Swapping residues in an antibody Fv against YgaC

The target is YgaC, an uncharacterized protein from Escherichia coli O6:H1. Its site combines a helix, neighbouring strands and loops, mixing nonpolar surface with charged side chains.

Target sequence: MYLRPDEVARVLEKVGFTVDVVTQKAYGYRRGENYVYVNREARMGRTALVIHPTLKERSSTLAEPASDIKTCDHYQQFPLYLAGERHEHYGIPHGFSSRVALERYLNGLFGEAS

Starting antibody: VH: QVQLQESGPGLVKPSETLSLTCTVSGFSLSDYDLHWVRQAPGKGLEWLGVILLFGSTSYNTPFTSRLTISVDTSKNQFSLKLSSVTAADTAVYYCARIYYSGLSHWGQGTLVTVSS VL: EIVLTQSPDFQSVTPKEKVTITCRASQSVRNSLHWYQQKPDQSPKLLIKHASTLASGIPSRFSGSGSGTDFTLTINSLEAEDAATYYCQQSSTLPFTFGQGTKLEIK

Backbone model:
């Protein structure tokens, strides 16, 4: 069972991200130049963390993505997915089963907060 | 039916702490975030901050040192505390929430006057 | 933070005329721009969400348009009960910000 959206948001805050976007579908989180989204619609063990598509290769050395891309019109800091019919923004979804695993992943991907 | 109701003292002395509650009914507190907005007499709307459904907060820059927003889920209540108030903090205070999009649900507001 | 500038600040209008109010954002808010009506001694009331979508229960004489940085609220055939102050608000990023308001009076 993957961490819920609120649990993912708490870990992001622990490692130094601050909330930037609040919508019904998403929280947007920023730490310096780094940006991620929390998919608020991810329920029942689905993937709640969404990272920038340019990070996909670095991320793959740290964790497997849980599924294909995730599109949402609220991920406005991320690029448009032009191959899709609706041309929404998109990112790469991930799920984590523990806060420790997620924290380790975030530190590996973005470096430790100083 | 969704309802938001602000309550608190109408008069607060300068340098003291303004303390308000927002009582919510018609939905679960665990399903949404709560915003506070104020309006000084004859002036425009000013966003103060938000408490996210898990308790984390974000405050508008001028208020970061003086504002505290909190929640008591057992009472379906949100609280706002603004410390070290002055006459400039005299305003009608609203709680509001987003449903779907926009601040779609507002309380009726409560006037707080800061005066000696 | 994103500054919203409304125009005009004040307008006195004749009933049944068309009224337009503009809101300009200091940077793109895409379609995350909402309009509110506030009558004296009342709380704000959501009129238009996401630039152009009419909120529930709002008369069809109200409409909104625009995206990015330039937005317009239109009232077709103004009615006496439309005398109020109108605000735009962006939800693209925190902090949420409001325009300074446009007060509309009936001649």
């Amino acid at each position: 069972m993957y961490l819920r959206p609120d649990e993912v948001a708490r870990v992001l805050e622990k490692v130094g991200f601050t909330v930037d976007v609040v919508t019904q579908k998403a929280y947007g989180y920023r730490r310096g130049e780094n940006y991620v989204y929390v998919n608020r619609e991810a329920r029942m063990g689905r993937t709640a963390l969404v990272i920038h598509p340019t990070l996909k290769e670095r991320s793959s050395t740290l964790a497997e993505p849980a599924s294909d891309i995730k599109t949402c019109d609220h991920y406005q800091q991320f690029p448009l997915y032009l191959a899709g019919e609706r041309h929404e923004h998109y990112g790469i979804p991930h799920g984590f089963s523990s806060r420790v695993a997620l924290e380790r992943y975030l530190n590996g991907l973005f470096g430790e907060a100083s | 039916q969704v309802q938001l109701q602000e309550s608190g003292p109408g008069l607060v002395k300068p340098s003291e702490t303004l303390s308000l509650t927002c009582t919510v009914s018609g939905f679960s507190l665990s399903d949404y975030d709560l915003h506070w907005v104020r309006q000084a007499p004859g002036k425009g709307l000013e966003w103060l901050g938000v408490i996210l459904l898990f308790g984390s907060t974000s405050y508008n820059t001028p208020f970061t040192s003086r504002l505290t927003i909190s929640v008591d889920t057992s009472k379906n209540q949100f609280s706002l505390k603004l410390s070290s108030v002055t006459a400039a903090d005299t305003a009608v205070y609203y709680c509001a929430r987003i449903y779907y999009s926009g601040l779609s649900h507002w309380g009726q507001g409560t006037l707080v006057t800061v005066s000696s | 933070e994103i500054v919203l500038t409304q125009s005009p600040d004040f307008q006195s209008v004749t009933p049944k005329e068309k009224v337009t109010i503009t809101c300009r954002a200091s940077q793109s808010v895409r379609n995350s721009l909402h309009w509110y009506q506030q009558k004296p001694d009342q709380s704000p009331k959501l009129l238009i969400k996401h630039a152009s979508t009419l909120a529930s229960g709002i008369p069809s004489r109200f409409s909104g348009s625009g995206s990015g940085t330039d937005f317009t609220l239109t009232i077709n055939s103004l009615e006496a009960e439309d005398a109020a102050t109108y605000y735009c608000q962006q939800s693209s990023t925190l902090p949420f910000t409001f325009g300074q308001g446009t007060k509309l009076e009936i001649k």

All structures and outcomes here are computed predictions, and none was measured. Binder residues are marked VH or VL and numbered sequentially along each chain, not by an antibody scheme.

In the starting model, VH L52 rests on target V19, V22 and Y27, while VH F54 lies against the helix. VH D33 hydrogen-bonds to target Y27 and forms a salt bridge with R40. VL L94 makes a backbone hydrogen bond with target D20. Each mutant is built on, and compared with, the current lead, initially this design.

Q: What does VH S58A, in CDR-H2, do?

A: It is predicted to be beneficial and becomes the current lead. Serine and alanine both just graze target V19. Dropping a hydroxyl may suit that nonpolar neighbour, but the contacts show no clear cause.

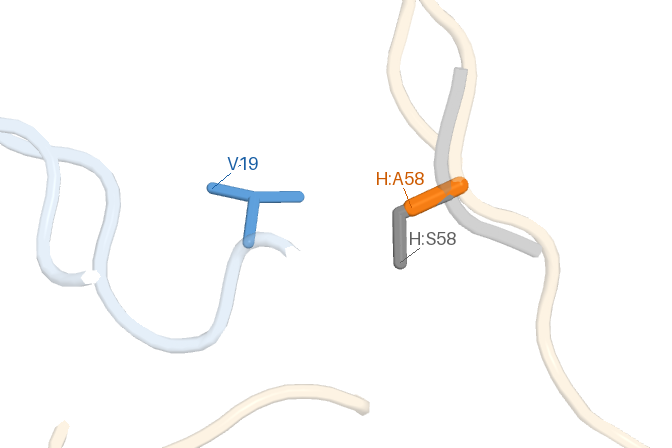
VH S58A is shown by target V19, with the old side chain gray, the new one orange and the target blue. In every panel, a dashed line is a polar contact in that particular model; the discussion ignores those that don't recur across predictions.

Q: How does VL N31K, in CDR-L1, fare?

A: The swap is predicted to be neutral and is not kept. Asparagine hydrogen-bonds to target Q76, which lysine only brushes. Elsewhere, a backbone hydrogen bond to target Q24 passes from VH Y100 to VH Y99, and VH Y100 gains a bond to target H74, so losses and gains may cancel.

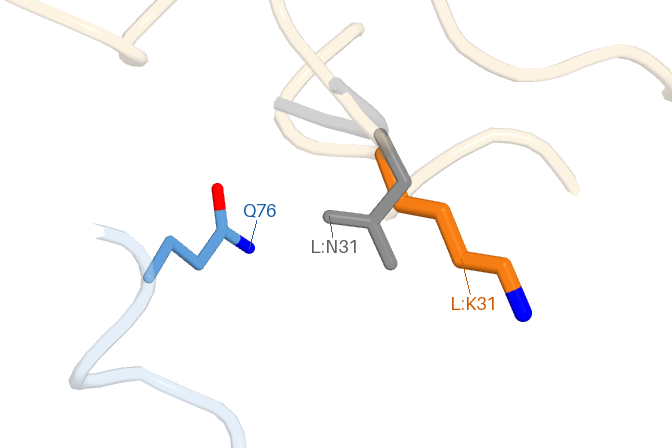
VL N31K is shown beside target Q76.

Q: What follows from VH F54N, in CDR-H2?

A: The modelled interface deteriorates sharply, and the current lead stands. Phenylalanine lies against target D6, A9, R10, E13 and Y27, with a backbone hydrogen bond to R10. The mutant cannot be placed reliably, probably because a small polar amide cannot replace that broad packing.

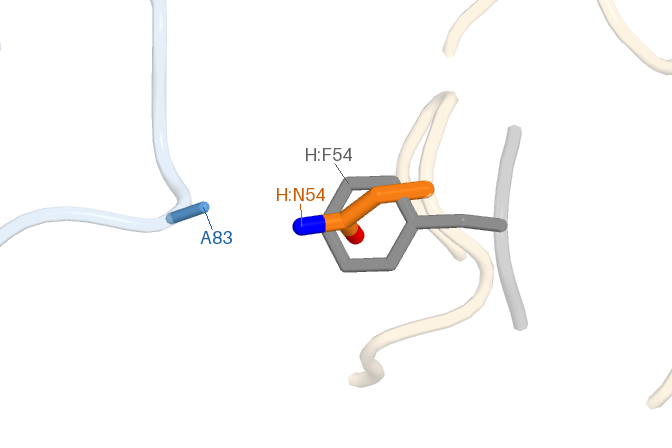
VH F54N is shown with target A83, the old binder overlaid on the new pose.

Q: What is the effect of VL S92L, in CDR-L3?

A: Affinity is expected to stay about the same, so serine remains. It skims target D20 and V21, and leucine adds only glancing contact with Q76 and Q77. New contacts elsewhere, including VL H50 against target H74, bring no evident net benefit.

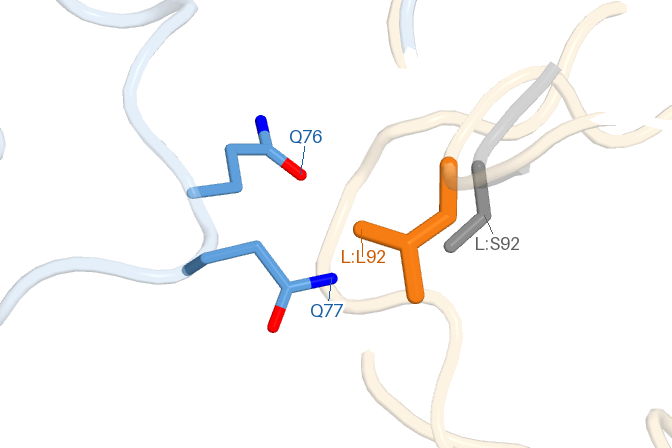
VL S92L is shown with target Q76 and Q77.

Q: How does VH L53K + F54V + G102T, spanning CDR-H2 and CDR-H3, compare?

A: It is predicted to be strongly deleterious and is discarded. Beforehand, VH L53 lightly touches target Y27 and R40, VH F54 covers the helix, and VH G102 has no lasting contact. The mutant has no dependable pose, and this result alone cannot apportion the blame.

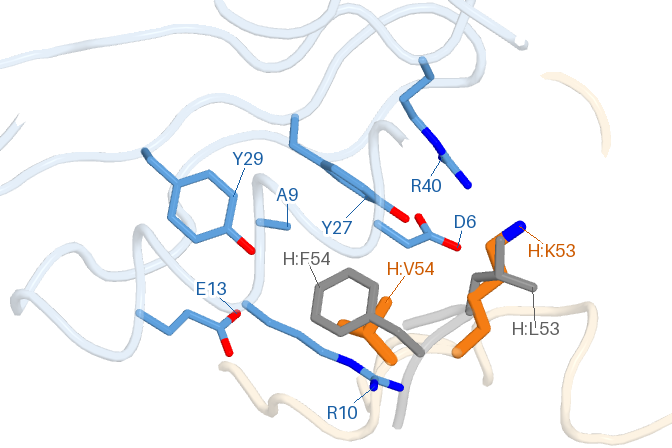
VH L53K + F54V is shown with target D6, A9, R10, E13, Y27, Y29 and R40.

Q: What happens with VH L53D, in CDR-H2?

A: It is expected to enhance affinity and is carried forward. Where leucine made only slight contact, aspartate hydrogen-bonds to target Y27 through both backbone and side chain and forms a salt bridge with R40. A short polar group seems better matched to this tyrosine and arginine.

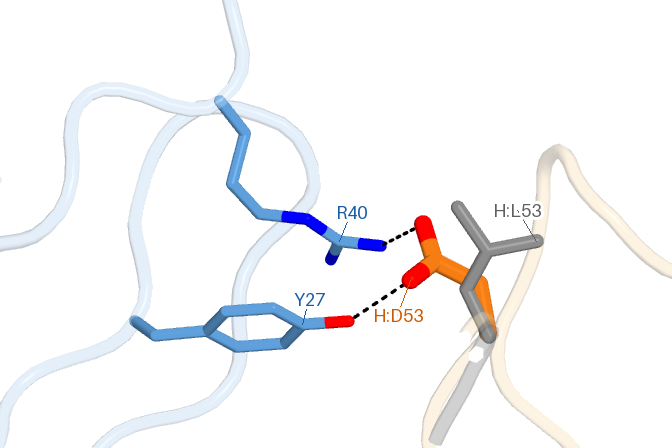
VH L53D is shown with target Y27 and R40.

Q: What does VH G102T, in CDR-H3, do alone?

A: A large reduction in affinity is predicted, so glycine stays. Neither residue contacts the target steadily, yet VH D33 loses its hydrogen bond to target Y27 and its packing against V22 and Y27. New bonds, such as VH S101 to target Q24, do not appear to compensate. Branched threonine may disturb a loop shape that glycine permits.

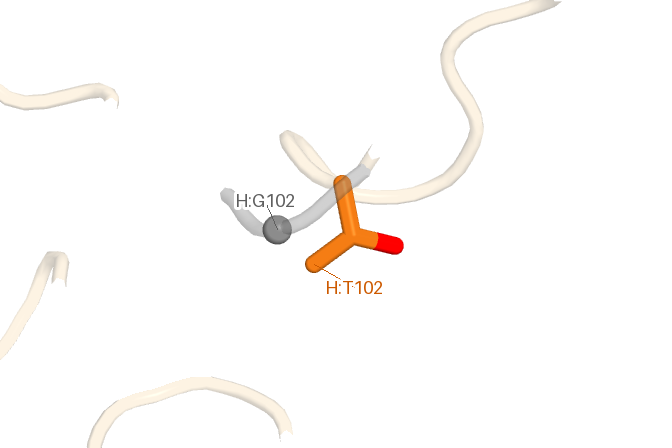
VH G102T is shown with no target residue near enough to draw.

Q: And VH F54V alone?

A: This swap is predicted to be strongly deleterious in the current lead and is dropped. The antibody no longer settles into a trustworthy pose. Valine is nonpolar but much smaller than phenylalanine, and may cover too little of the target helix in this setting.

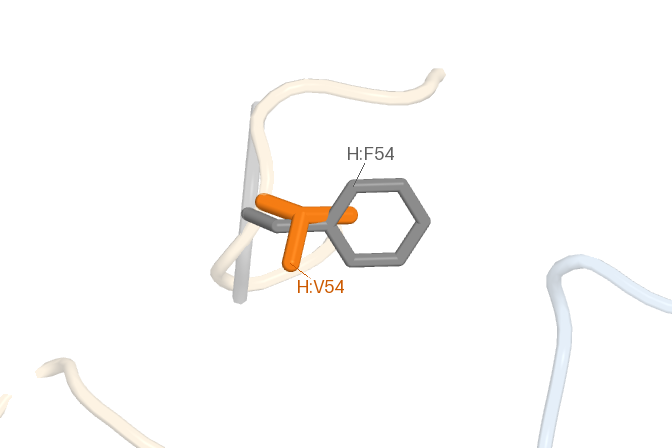
VH F54V is shown with the old binder overlaid on the new pose and no target residue in drawing range.

Q: What comes of VH F54D?

A: The modelled interface deteriorates severely, and the current lead is unchanged. With no reliable pose, the new contacts are unknown. Aspartate removes the ring and would put negative charge near target D6 and E13, a plausible further penalty.

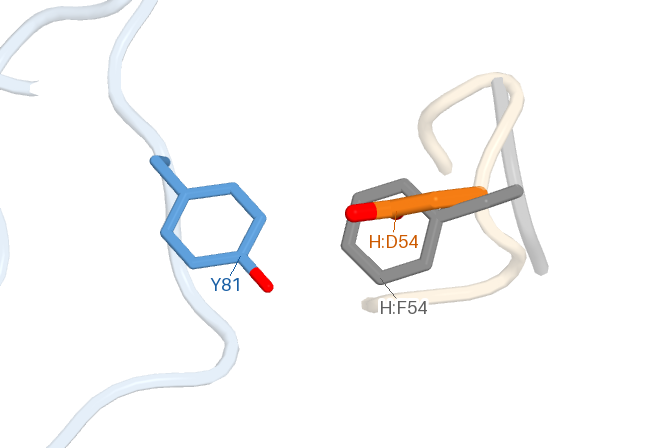
VH F54D is shown with target Y81, the old binder overlaid on the new pose.

Q: How does VH Y32W, in CDR-H1, fare?

A: It is predicted to be neutral and is not adopted. Neither ring holds a steady target contact, which may explain the tolerance. Elsewhere, VH Y100 trades its backbone bond to target Q24 for contacts with K25 and H74.

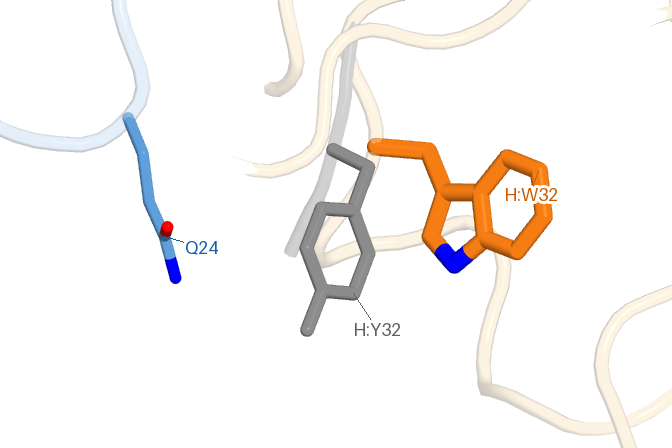
VH Y32W is shown with target Q24.

Q: What is the effect of VH D33E, also in CDR-H1?

A: It is expected to reduce affinity greatly, so aspartate stays. That residue sits against target V22 and Y27, hydrogen-bonds to Y27 and pairs with R40. Glutamate keeps the charge but leaves the pose uncertain, suggesting that this spot cannot accommodate an extra methylene.

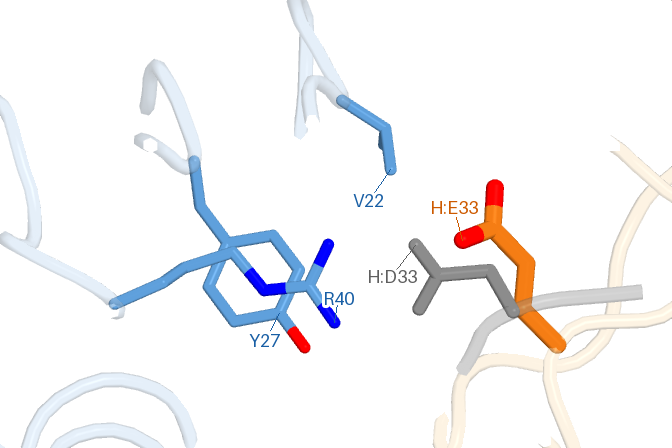
VH D33E is shown with target V22, Y27 and R40.

Q: What happens with VH D53S?

A: The modelled interface improves slightly, making this the current lead. Serine keeps the backbone and side-chain hydrogen bonds to target Y27 but gives up the salt bridge with R40. The earlier gain from aspartate therefore probably owed more to hydrogen bonding than to charge.

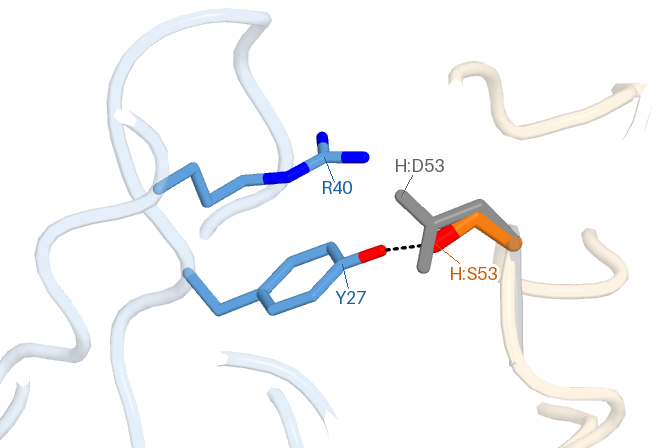
VH D53S is shown with target Y27 and R40.

Q: How does VH F54I + VH Y99K + VL N31K compare?

A: The combination is predicted to be deleterious and is set aside. VH I54 keeps contact with target D6 and Y27 and the backbone bond to R10, but covers less of the helix. In CDR-H3, VH K99 exchanges packing against target Q24 for a backbone bond to R40, while VL K31 loses target Q76. The pose shifts, and VH D33 loses its packing and hydrogen bond to target Y27. No single swap can be held responsible.

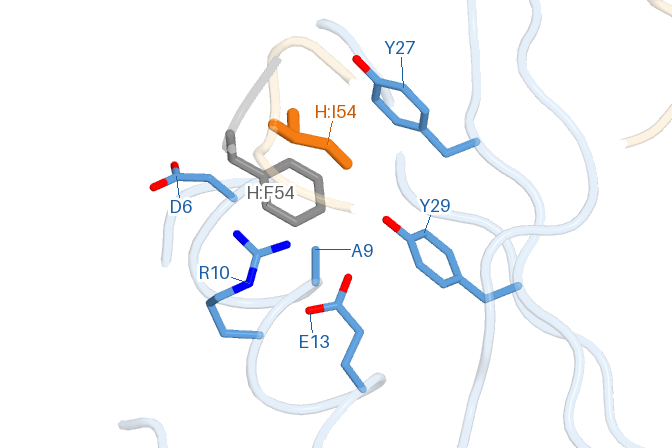
VH F54I is shown with target D6, A9, R10, E13, Y27 and Y29.

Q: What does VL S92H do?

A: Little change in affinity is expected, and serine is retained. Like leucine, histidine merely skirts target D20, V21, Q76 and Q77, suggesting a peripheral position. Contacts from VH Y99 and Y100 to target Q24 lapse at no evident cost.

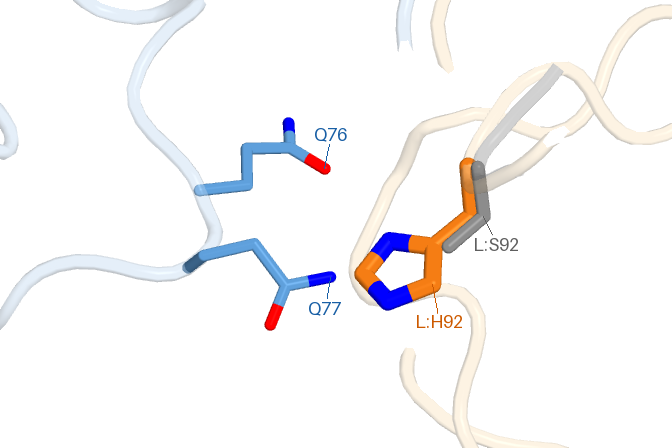
VL S92H is shown with target Q76 and Q77.

Q: How does VH F54V fare now that its neighbour is VH S53?

A: It is expected to reduce affinity, though less drastically than before, and is not kept. Valine nestles against target P5, D6, A9 and Y27 and retains the backbone bond to R10, but lacks the ring's packing against R10 and E13. As the pose shifts, VH S56 gains hydrogen bonds to target R10 and Y29. These may be outweighed by VH D33 leaving target V22 and CDR-H3 losing contacts with target Q24.

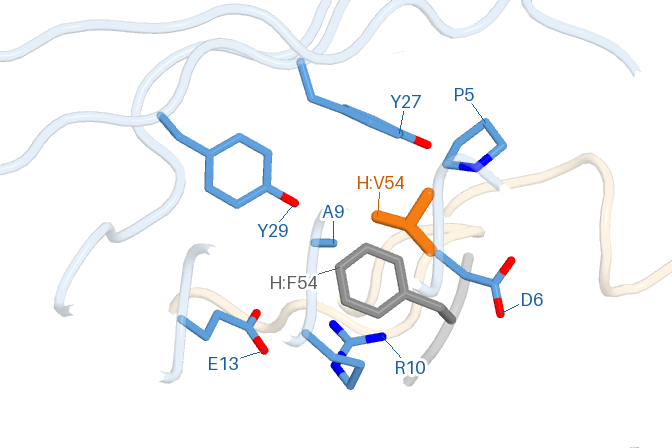
VH F54V is shown with target P5, D6, A9, R10, E13, Y27 and Y29.

Q: What comes of VH F54V + VH S101D + VL T93S?

A: This mutant is predicted to be slightly beneficial and becomes the current lead. VH V54 makes the same contacts as in the preceding mutant, and VH S56 again gains target R10 and Y29. In CDR-H3, VH D101 grazes target Q24 and H74, where serine grazed T23 and H74. In CDR-L3, VL S93 loses threonine's hydrogen bond to target D20. Together, the added swaps appear to offset valine's cost, perhaps through a new salt bridge between VH D31 and target R43, but neither can be credited alone.

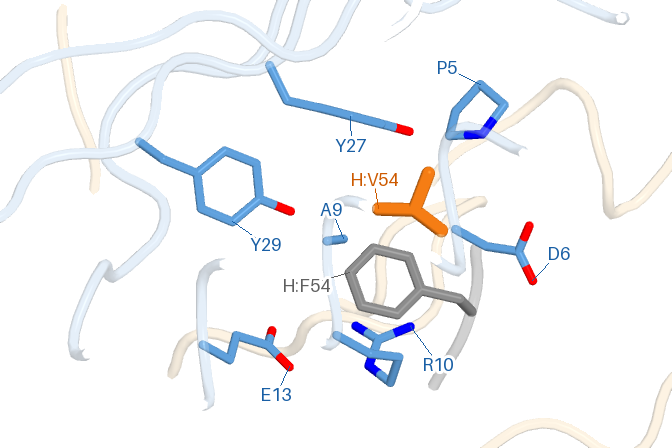
VH F54V is shown in the combined mutant with target P5, D6, A9, R10, E13, Y27 and Y29.

Q: What follows from VH S56T + VH D101S + VL S92L?

A: The modelled interface deteriorates greatly, and the current lead stands. VH S56, in CDR-H2, hydrogen-bonds to target R10, E13 and Y29, whereas the other two positions make only faint contact. The mutant cannot be placed with confidence. Threonine's methyl might crowd that network, or VH V54 might depend on VH D101, but these causes are not separated.

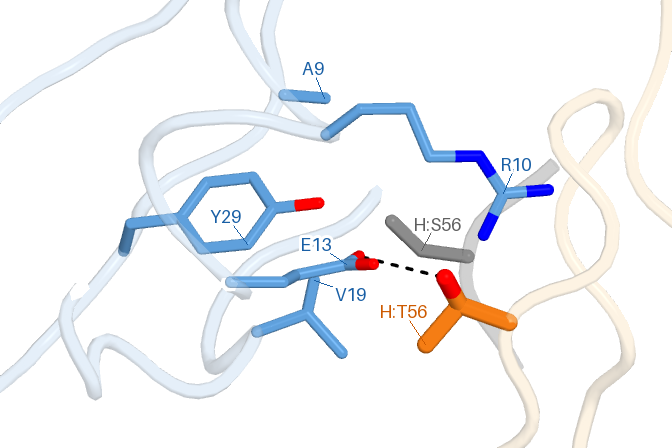
VH S56T is shown with target A9, R10, E13, V19 and Y29.

Q: How does VH S53F + VH G55W + VL S93Y fare?

A: It is predicted to be highly deleterious and is discarded. VH F53 leans on target Y27 and R40 without serine's hydrogen bonds. VH W55, like glycine, hardly reaches target R10, and VL Y93 lies against target V21 where serine brushed D20. VH D31 also loses its bonds to target R40 and R43. Collectively, aromatic bulk seems a poor exchange for these polar links.

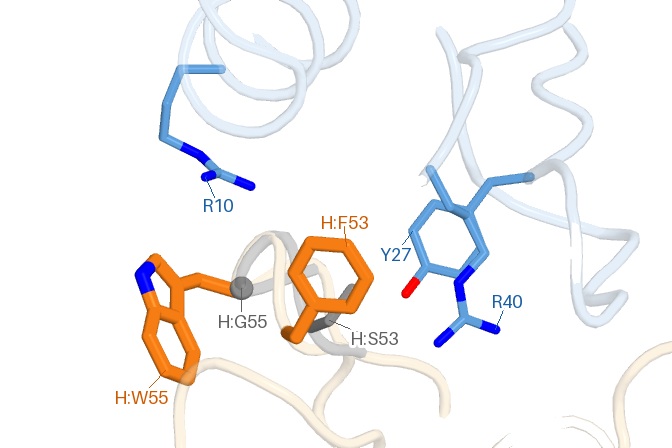
VH S53F + G55W is shown with target R10, Y27 and R40.

Q: What is the effect of VH S53K?

A: Predicted affinity is about level, so serine stays. Lysine replaces the bonds to target Y27 with a hydrogen bond to the R40 backbone and a salt bridge with E41. Its closeness to the positive charge of target R40, and the loss of the VH D31 bridge to target R43, may cancel those gains.

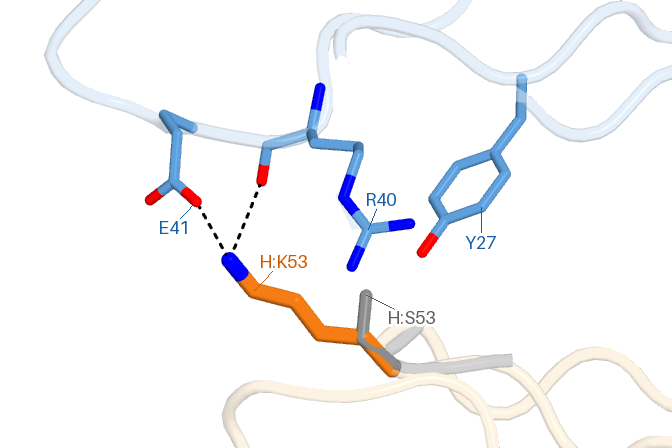
VH S53K is shown with target Y27, R40 and E41.

The best design overall is VH L53S + F54V + S58A + S101D with VL T93S. Its interface is confidently modelled and is predicted to be far better than the starting one.

Final sequence: VH: QVQLQESGPGLVKPSETLSLTCTVSGFSLSDYDLHWVRQAPGKGLEWLGVILSVGSTAYNTPFTSRLTISVDTSKNQFSLKLSSVTAADTAVYYCARIYYDGLSHWGQGTLVTVSS VL: EIVLTQSPDFQSVTPKEKVTITCRASQSVRNSLHWYQQKPDQSPKLLIKHASTLASGIPSRFSGSGSGTDFTLTINSLEAEDAATYYCQQSSSLPFTFGQGTKLEIK

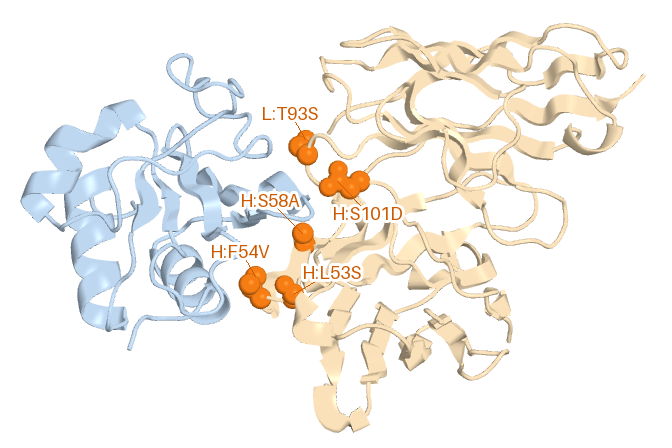
The whole final complex is shown with the target pale blue, the binder pale orange and side chains that differ from the start as orange spheres.

Against YgaC, the predictions favor nonpolar packing flanked by short polar side chains. VH L52 and VL L94, neither of which was varied, cover target V19 and V22. VH D33 links target Y27 and R40 and appears to need aspartate's short reach, while VH D31 engages target R40 and R43. At VH 53, a small hydrogen-bonding partner for target Y27 is favored over leucine, although lysine does about as well through other contacts. VH S56 ties together target R10, E13 and Y29, and alanine is preferred to serine at VH 58.

The target helix is best met by a hydrophobic residue at VH 54: phenylalanine, or valine when accompanied by VH S101D + VL T93S. The predictions argue against asparagine or aspartate at VH 54, glutamate at VH 33, threonine in place of VH G102, and loading VH 53, VH 55 and VL 93 with aromatics together. The single swaps tried at VL 31, VL 92 and VH 32 offer little predicted gain.